The target was a DksA C4-type domain-containing protein from Bacillaceae, possibly one domain of a longer chain. The binder was an antibody Fv directed at the end of one helix and the loops nearby.

Target sequence: MYESIRHELLVMRDELKQSLYRNTASTNPQVRQYIQDDLDDVERALLKLEIGVFGVDESTGAQIPYHKLSALPTARTEEEIMYH

Starting Fv: VH: EVQLVESGAEVKKPGASVKVSCKASGYTFTSSFIHWVRQAPGQRLEWMGWISPGSGQTKYSQKFQDRVTITRDTSASTAYMELSSLRSEDTAIYYCARLLVRLSSSSGNTLSLRLDYWGQGTLVTVSS VL: QSALTQPASVSGSPGQSITISCTGTSSNIGRYNFVSWFQQHPGKAPKLMLYDVSKRPSGVSSRFSGSKSGNTASLTISGLQAEDEADYYCSSLAGFLGLVFGGGTKLTVL

Predicted structure:
């Protein structure tokens, strides 16, 4: 059901991991933190897919529509997507 | 104020089916998951499956997938579990339980899963 | 399916502390931080005592605490009281919201 979204998240994870590796050697801590924060978001979304709660709004428990999830797969709430 | 109220005890013969209801109140029925768990006399708790009342999606334990059907009626805020082809070893108390999925209140960055409210249980007795 | 392993029984005296272990696998307890503990008195439905390994629902005494290491989760009850005498079950996420339960531990308060 979410196979396209899962593929996108896996690609994002791999890219962020490589960016973090490259920035370990020569990067200021603030840039590394932003990359880590994005990676954390992707990893949480992948965990939600794995355990069966992907698309559940984390503040209300309601199901977020697919078209909104595909626009921002790392969203924790439907409101988050509305402002993106 | 959250309550899950199950239907009454049932006595069935081998080969019959039973359908247990679980009426939810005190919260938005479509905002959580309902799990079904049974307990034979003196035995462990045994997970049977779940339903998302919002989407209608279900997942069944491999042991029960050929005999269990979980449904819901959102207008009645009620989940149902039907077990077919009953055998004597299906004699048990059948529970529904709410699984709440939320952000952890302490950090806001971690998932929280809690099976916080349980129905009172429905005794199903299968005997000839 | 796989079951979590708990001791069949534990006992303690009023005021003492006891620990109940719950051992799973790298596919459940070792994989996720979604371990719960339930108290069940005779004839009653299970009551959630701990979730997410160590978190207490509102109304559950701070005498109940939880932890995990590797594939083993632990429930510790301090300051044992007579009303703590019950059956205790652990559960873990086993993927896609599937659950696995332990066999239960009978706690006797002597």
């Amino acid at each position: 059901m979410y196979e396209s979204i899962r593929h996108e998240l896996l690609v994002m994870r791999d890219e962020l991991k490589q960016s973090l590796y490259r920035n370990t050697a020569s990067t200021n801590p603030q840039v590394r933190q932003y990359i880590q924060d994005d990676l954390d978001d992707v990893e949480r979304a992948l965990l939600k897919l794995e355990i069966g709660v992907f698309g559940v709004d984390e503040s209300t428990g309601a199901q977020i529509p697919y078209h909104k999830l595909s626009a921002l797969p790392t969203a924790r709430t439907e409101e988050e997507i509305m402002y993106h | 104020e959250v309550q899950l109220v199950e239907s009454g005890a049932e006595v069935k013969k081998p080969g019959a089916s039973v359908k247990v209801s679980c009426k939810a109140s005190g919260y938005t029925f479509t905002s959580s998951f309902i799990h079904w768990v049974r307990q034979a006399p003196g035995q462990r708790l045994e997970w049977m499956g779940w339903i998302s009342p919002g989407s209608g999606q279900t997942k069944y334990s491999q042991k029960f997938q050929d005999r269990v059907t979980i449904t819901r009626d959102t207008s009645a805020s009620t989940a149902y579990m039907e077990l077919s082809s009953l055998r004597s070893e299906d004699t048990a108390i059948y529970y529904c339980a709410r699984l709440l999925v939320r952000l952890s209140s302490s950090s806001g960055n971690t998932l929280s899963l809690r099976l916080d409210y349980w129905g009172q249980g429905t005794l199903v007795t299968v005997s000839s | 399916q796989s079951a979590l392993t708990q001791p069949a029984s534990v006992s303690g005296s009023p005021g003492q502390s006891i620990t109940i272990s719950c051992t799973g696998t790298s596919s459940n307890i070792g994989r996720y931080n979604f371990v719960s503990w339930f108290q069940q008195h005779p004839g009653k439905a299970p009551k959630l005592m701990l979730y997410d390994v160590s978190k207490r629902p509102s109304g559950v005494s701070s005498r109940f605490s939880g932890s995990k290491s590797g594939n083993t989760a632990s429930l510790t009850i301090s300051g044992l009281q007579a009303e703590d005498e019950a059956d205790y079950y652990c559960s873990s996420l086993a993927g896609f919201l599937g659950l696995v339960f332990g066999g239960g531990t009978k706690l006797t308060v002597l």

Binder residues are marked VH or VL, and unmarked residues belong to the target. Numbering runs sequentially along each chain rather than following an antibody scheme. All structures and binding outcomes here were computed, not measured.

The site ran from helical Arg44 and Leu47 to Ile51 into a loop spanning Gly52 to Ala62, with Arg76 alongside. Initially, VL covered Leu47, Glu50 and Ile51, while VH lay along the loop. A script chose the changes, and each round was built on and compared with the reference, the best design so far.

Round 1 tried VH Gly108→Ser + VL Leu97→Phe on the target: a probable severe impairment. The backbone of VH Gly108 had hydrogen-bonded to Arg76, while VL Leu97 had paired backbones with Ile51 and rested against Val53. The variant could not be placed with confidence, leaving either change a suspect.

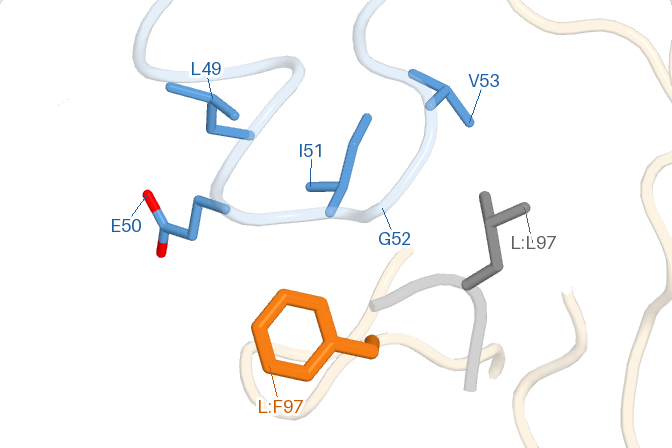
VL Leu97→Phe near Ile51, Gly52 and Val53, with the old side chain gray, the new one orange and target residues blue. The close-ups each come from a single predicted structure, whose polar contacts are dashed; the discussion ignores those that don't recur across predictions.

For round 2's VH Val101→Trp + VH Gly108→Gln + VL Leu93→Met, the predicted verdict was neutral. VH Trp101 kept the contacts with Val53 and Val56 and reached Glu58, and VL Met93 still met Ile51. However, VH Gln108 lost the Arg76 bond and VH Leu103 lost its hold on Glu58. Gains and losses may have cancelled, and the reference stayed.

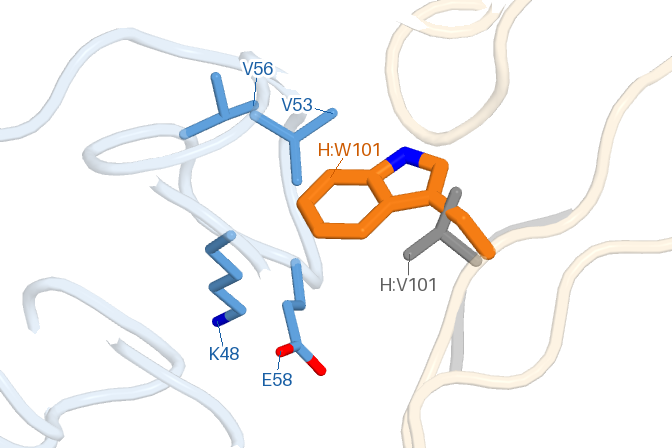
VH Val101→Trp near Val53, Val56 and Glu58, with the old binder laid onto the new pose.

Once VL Leu97→Tyr was introduced in round 3, the Fv became a far weaker binder in the prediction. No reliable pose emerged. Both aromatic replacements had now fared badly, this one unaccompanied, suggesting that a ring is too bulky where the binder's backbone must approach Ile51.

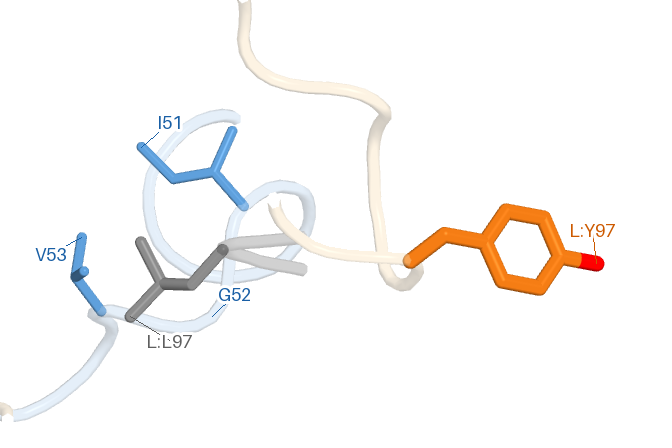
VL Leu97→Tyr near Ile51, Gly52 and Val53, with the variant laid onto the earlier pose.

For the VH Ser31→Glu + VH Leu113→Asn + VL Arg31→Lys variant of round 4, predicted affinity declined steeply. The original residues had, respectively, touched Gly61, grazed Ile51 and formed a salt bridge with Glu50. Without a trustworthy pose, the contacts could not identify the cause.

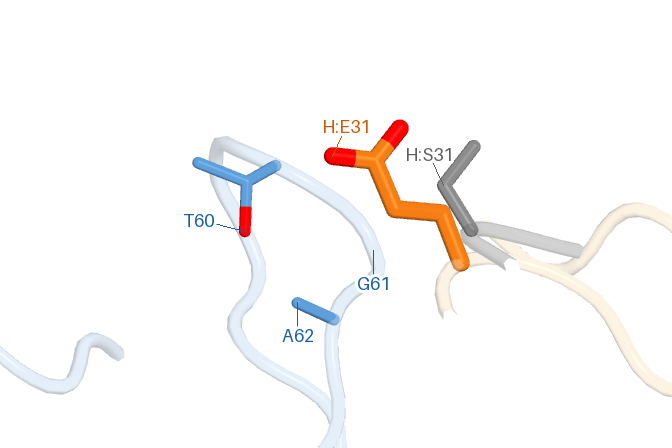
VH Ser31→Glu near Thr60, Gly61 and Ala62.

Round 5 tested VH Asn109→Gly + VL Tyr32→Ile: a probable impairment. VL Tyr32 had lain against Leu47, Glu50 and Ile51 and hydrogen-bonded to Glu50, whereas isoleucine made no lasting contact. Losing both ring and hydroxyl plausibly outweighed a new bond from the VH Gly109 backbone to Arg44.

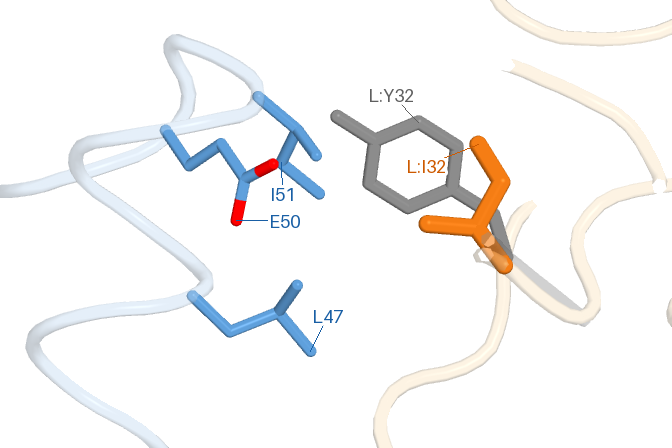
VL Tyr32→Ile near Leu47, Glu50 and Ile51.

Looking at VH Ser31→Asn + VL Lys55→Thr in round 6, the computed verdict was favorable. Serine had touched only Gly61, but asparagine spanned Thr60, Gly61 and Ala62 and hydrogen-bonded to the Thr60 backbone. A short, neutral amide suits exposed backbone. VH Arg102 also settled against Ser59. VL position 55 had no steady contact either way, making asparagine the likelier contributor, though it was not tested alone. Both changes entered the reference.

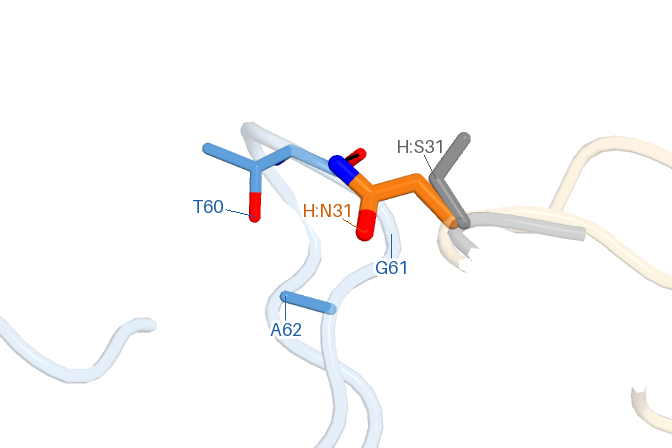
VH Ser31→Asn near Thr60, Gly61 and Ala62.

With VH Leu103→Thr in round 7, the Fv became a tighter predicted binder. Threonine kept the backbone pairing with Glu58 and the contact with Arg76, and replaced leucine's packing against Glu58 with another hydrogen bond. A hydroxyl can donate to a carboxylate as a hydrocarbon cannot, which probably explains the gain. This change was carried forward.

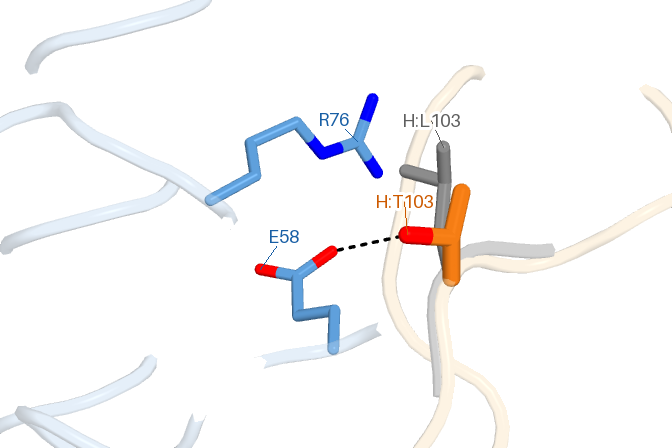
VH Leu103→Thr near Glu58 and Arg76.

For round 8's VH Thr30→Ser + VH Leu111→Trp variant, modelled affinity fell sharply. VH position 30 stayed marginal. Tryptophan added Ile51 and Val53 to leucine's contacts with Lys48 and Glu58, but VH Phe33 lost Val53, VH Val101 lost Val56 and VH Asn31 no longer packed against Thr60. The large ring seemed to gain contacts at its neighbors' expense.

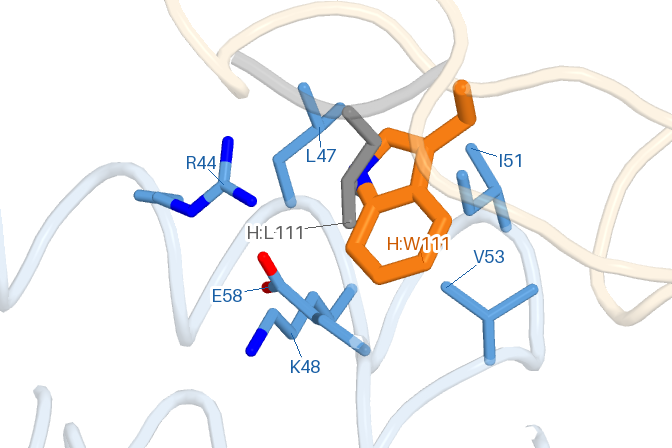
VH Leu111→Trp near Lys48, Ile51, Val53 and Glu58.

Round 9 tried VH Ser105→Arg + VH Thr110→Arg + VL Gly98→Gln: a probable improvement. VH position 110 went from brushing Arg76 to brushing Arg44, and the other two made no stable contact before or after. Added positive charge might suit this acidic target, but the contacts did not explain the gain. All three changes joined the reference.

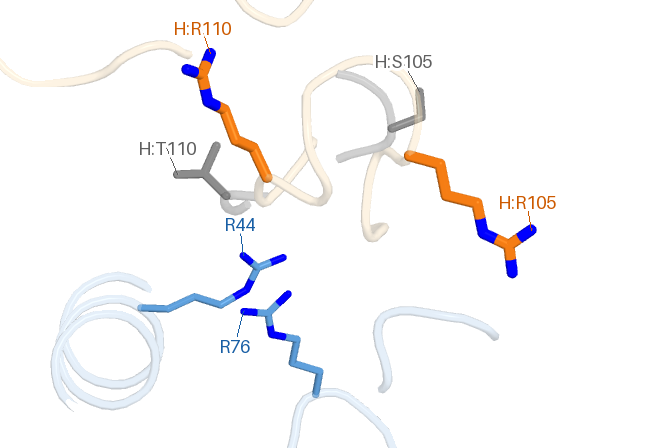
VH Thr110→Arg + VH Ser105→Arg, shown with Arg44 and Arg76.

Turning to VH Leu111→His in round 10, the predicted verdict was strongly unfavorable. In this reference, leucine packed only against Glu58. Histidine added Arg44, Lys48 and a hydrogen bond to Glu58, yet VH Phe33 lost Val53 and VL Phe96 no longer packed against Ile51. This lone change showed that an extra hydrogen bond need not help, perhaps because the ring disturbed nearby nonpolar packing.

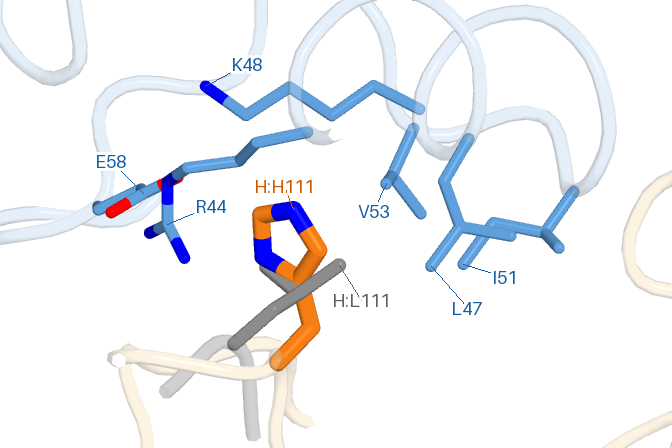
VH Leu111→His near Arg44, Lys48 and Glu58.

Once round 11 introduced VH Phe33→His + VH Arg102→Leu + VH Arg110→Gln, the Fv was expected to bind more weakly. VH Leu102 still met Ser59, and VH Gln110 still grazed Arg44. The smaller, more polar VH His33, however, gave up Val53 and Val56 and only skimmed Gly52. That was the clearest loss, although removing two positive charges could also have mattered.

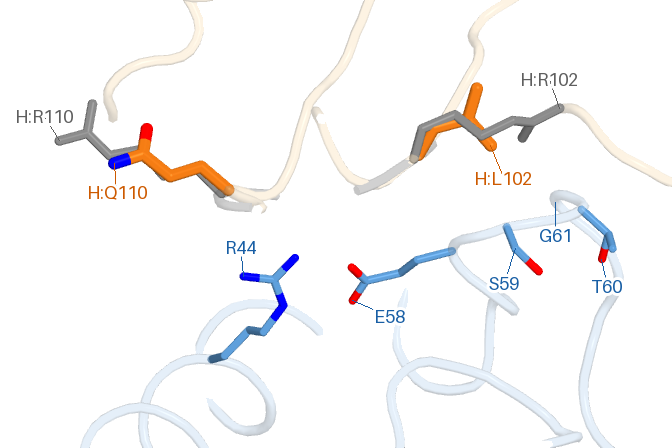
VH Arg102→Leu + VH Arg110→Gln, shown with Arg44, Glu58, Ser59 and Thr60.

For the VH Phe33→Trp + VH Leu111→Trp variant of round 12, computed affinity declined greatly. VH Trp33 retained both valines, but VH Trp111 traded Glu58 for Lys48 and Ile51. VH Arg102 left Ser59, and VH Asn109 lost its backbone bonds to Arg44 and Arg76. Again, a ring at VH position 111 came with disruption elsewhere.

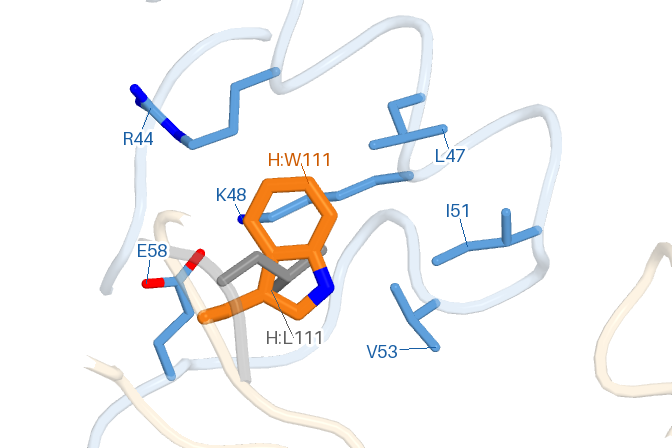
VH Leu111→Trp near Lys48, Ile51 and Glu58.

Round 13 tested VH Asn31→Thr + VH Val101→Leu: a probable large impairment. Threonine touched only Thr60, giving up the hydrogen bond, Gly61 and Ala62, while leucine kept Val53 but lost Val56. Size alone was an unlikely explanation at VH position 101, where tryptophan had reached both valines. The two losses could not be weighed separately.

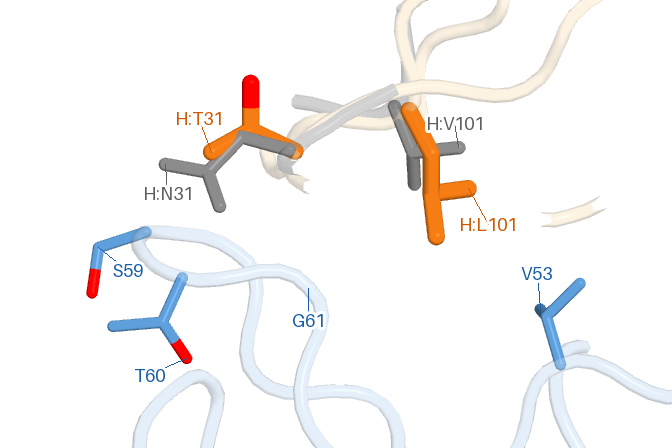
VH Asn31→Thr + VH Val101→Leu near Val53, Thr60 and Gly61, with the old binder laid onto the new pose.

Looking at VL Phe96→Tyr in round 14, the modelled verdict was neutral. Either ring lay against Ile51 and Gly52, and the added hydroxyl apparently found no target partner. The reference kept phenylalanine.

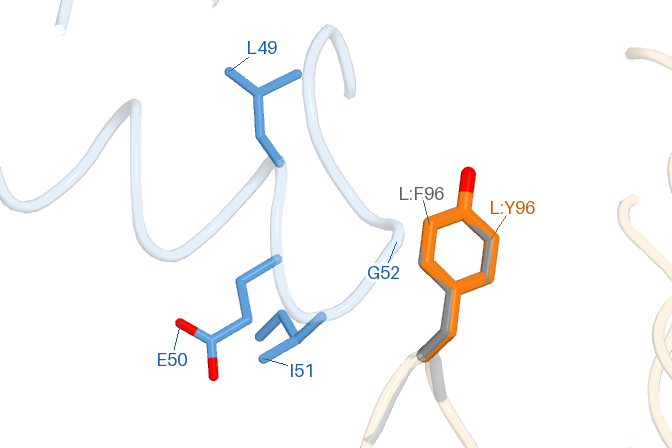
VL Phe96→Tyr near Ile51 and Gly52.

With VH Thr103→His + VH Leu111→Asp + VH Leu113→Gly in round 15, the Fv became a much weaker predicted binder. The model found no dependable pose. The changes removed the hydroxyl serving Glu58, put a negative charge where leucine had met that same acid, and deleted a side chain that grazed Ile51 and Val53. Any could have contributed.

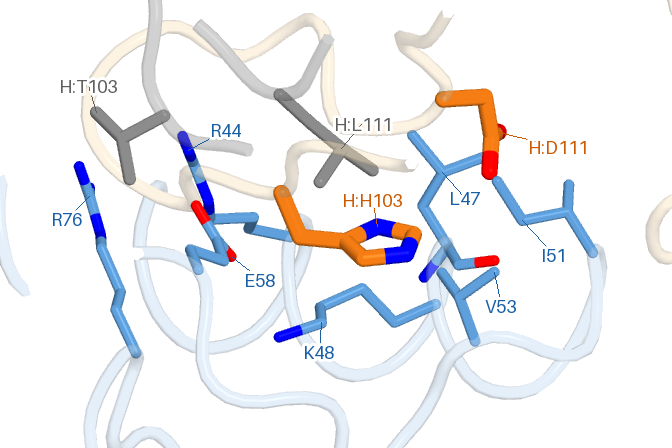
VH Thr103→His + VH Leu111→Asp near Lys48, Glu58 and Arg76, with the variant laid onto the earlier pose.

For round 16's VH Thr30→Ser + VH Ser32→Arg + VL Leu93→Ile variant, expected affinity dropped steeply. VH Ser30 lost a faint touch on Gly61, VH Arg32 only skimmed Ser59 to Gly61, and VL Ile93 kept Ile51. VH Arg102 and VL Phe96 exchanged packing contacts for hydrogen bonds to the target's backbone. These modest shifts did not account for so large a decline.

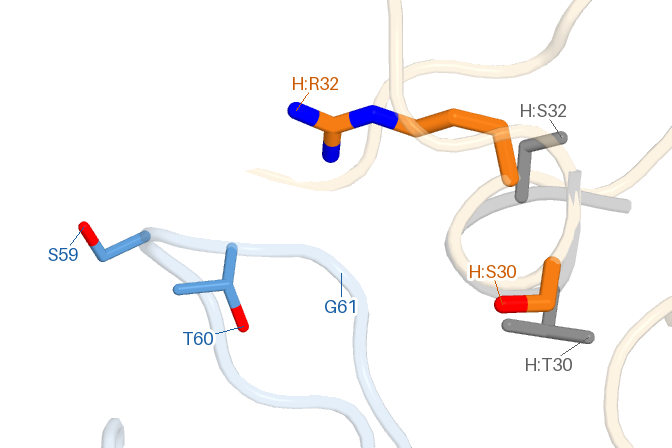
VH Ser32→Arg + VH Thr30→Ser near Ser59, Thr60 and Gly61.

Round 17 tried VH Leu111→Trp + VL Arg31→Lys + VL Leu93→Phe: a probable major impairment. Lysine preserved the salt bridge to Glu50, but VL Phe93 lost Ile51. VH Trp111 added Lys48 and Val53, while VH Asn31, VH Phe33 and VH Val101 lost the same contacts as in round 8. The repetition pointed to crowding by tryptophan, the only change those rounds shared.

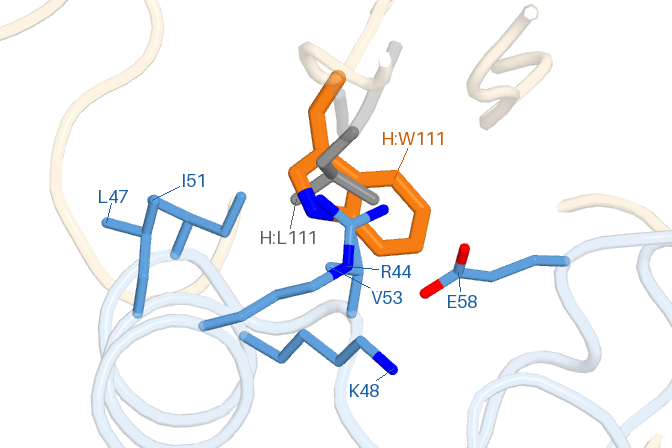
VH Leu111→Trp near Lys48, Val53 and Glu58.

For VH Phe33→Val + VH Arg102→Gln in round 18, the predicted verdict was heavily unfavorable. Valine met Ile51 instead of Val53 and Val56, and glutamine lost Ser59. The pose shifted, costing VH Asn31 its hydrogen bond and its contacts with Gly61 and Ala62. A large nonpolar ring at VH position 33 may help hold the Fv in place, though two changes were involved.

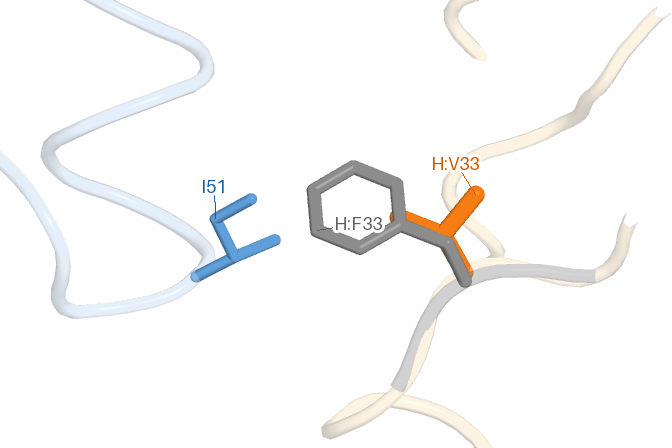
VH Phe33→Val near Ile51, with the old binder laid onto the new pose.

The best design was therefore the round 9 reference, carrying VH Ser31→Asn + VH Leu103→Thr + VH Ser105→Arg + VH Thr110→Arg + VL Lys55→Thr + VL Gly98→Gln. It was predicted to bind far better than the start, with a confidently modelled interface.

Its sequence: VH: EVQLVESGAEVKKPGASVKVSCKASGYTFTNSFIHWVRQAPGQRLEWMGWISPGSGQTKYSQKFQDRVTITRDTSASTAYMELSSLRSEDTAIYYCARLLVRTSRSSGNRLSLRLDYWGQGTLVTVSS VL: QSALTQPASVSGSPGQSITISCTGTSSNIGRYNFVSWFQQHPGKAPKLMLYDVSTRPSGVSSRFSGSKSGNTASLTISGLQAEDEADYYCSSLAGFLQLVFGGGTKLTVL

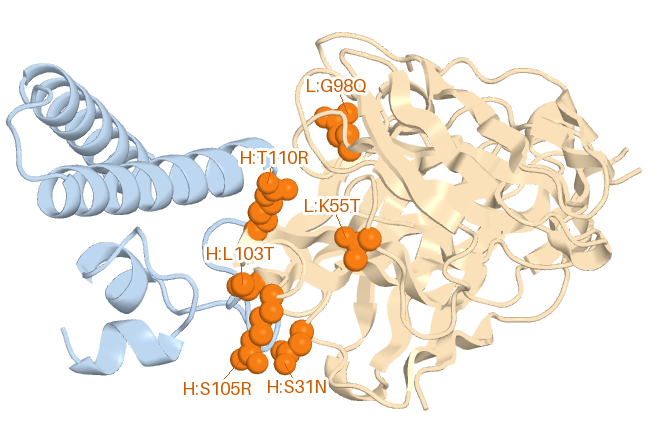
The whole final complex, with the target pale blue, the binder pale orange and side chains differing from the start as orange spheres.

Against this target, the predictions favored nonpolar cover for Ile51, Val53 and Val56, bordered by well-placed polar groups. VH Phe33 and VH Val101 covered the valines. VL Phe34, VL Leu93 and an aromatic at VL position 96 surrounded Ile51, while VL Leu97 paired with its backbone. Glu50 was served by VL Tyr32 and a positive charge at VL position 31. Glu58 favored the small hydroxyl of VH Thr103, with VH Leu111 beside it, and the Thr60 backbone suited the amide of VH Asn31. VH Arg102 rested on Ser59, and the VH Asn109 backbone engaged Arg44 and Arg76.

The predictions argued most directly against rings at VL position 97 and VH position 111. With less certainty, since other changes came along, they also disfavored shrinking VH Phe33 or replacing VL Tyr32 or VH Asn31. They favored added contacts that left the existing hold on the target's nonpolar patch intact.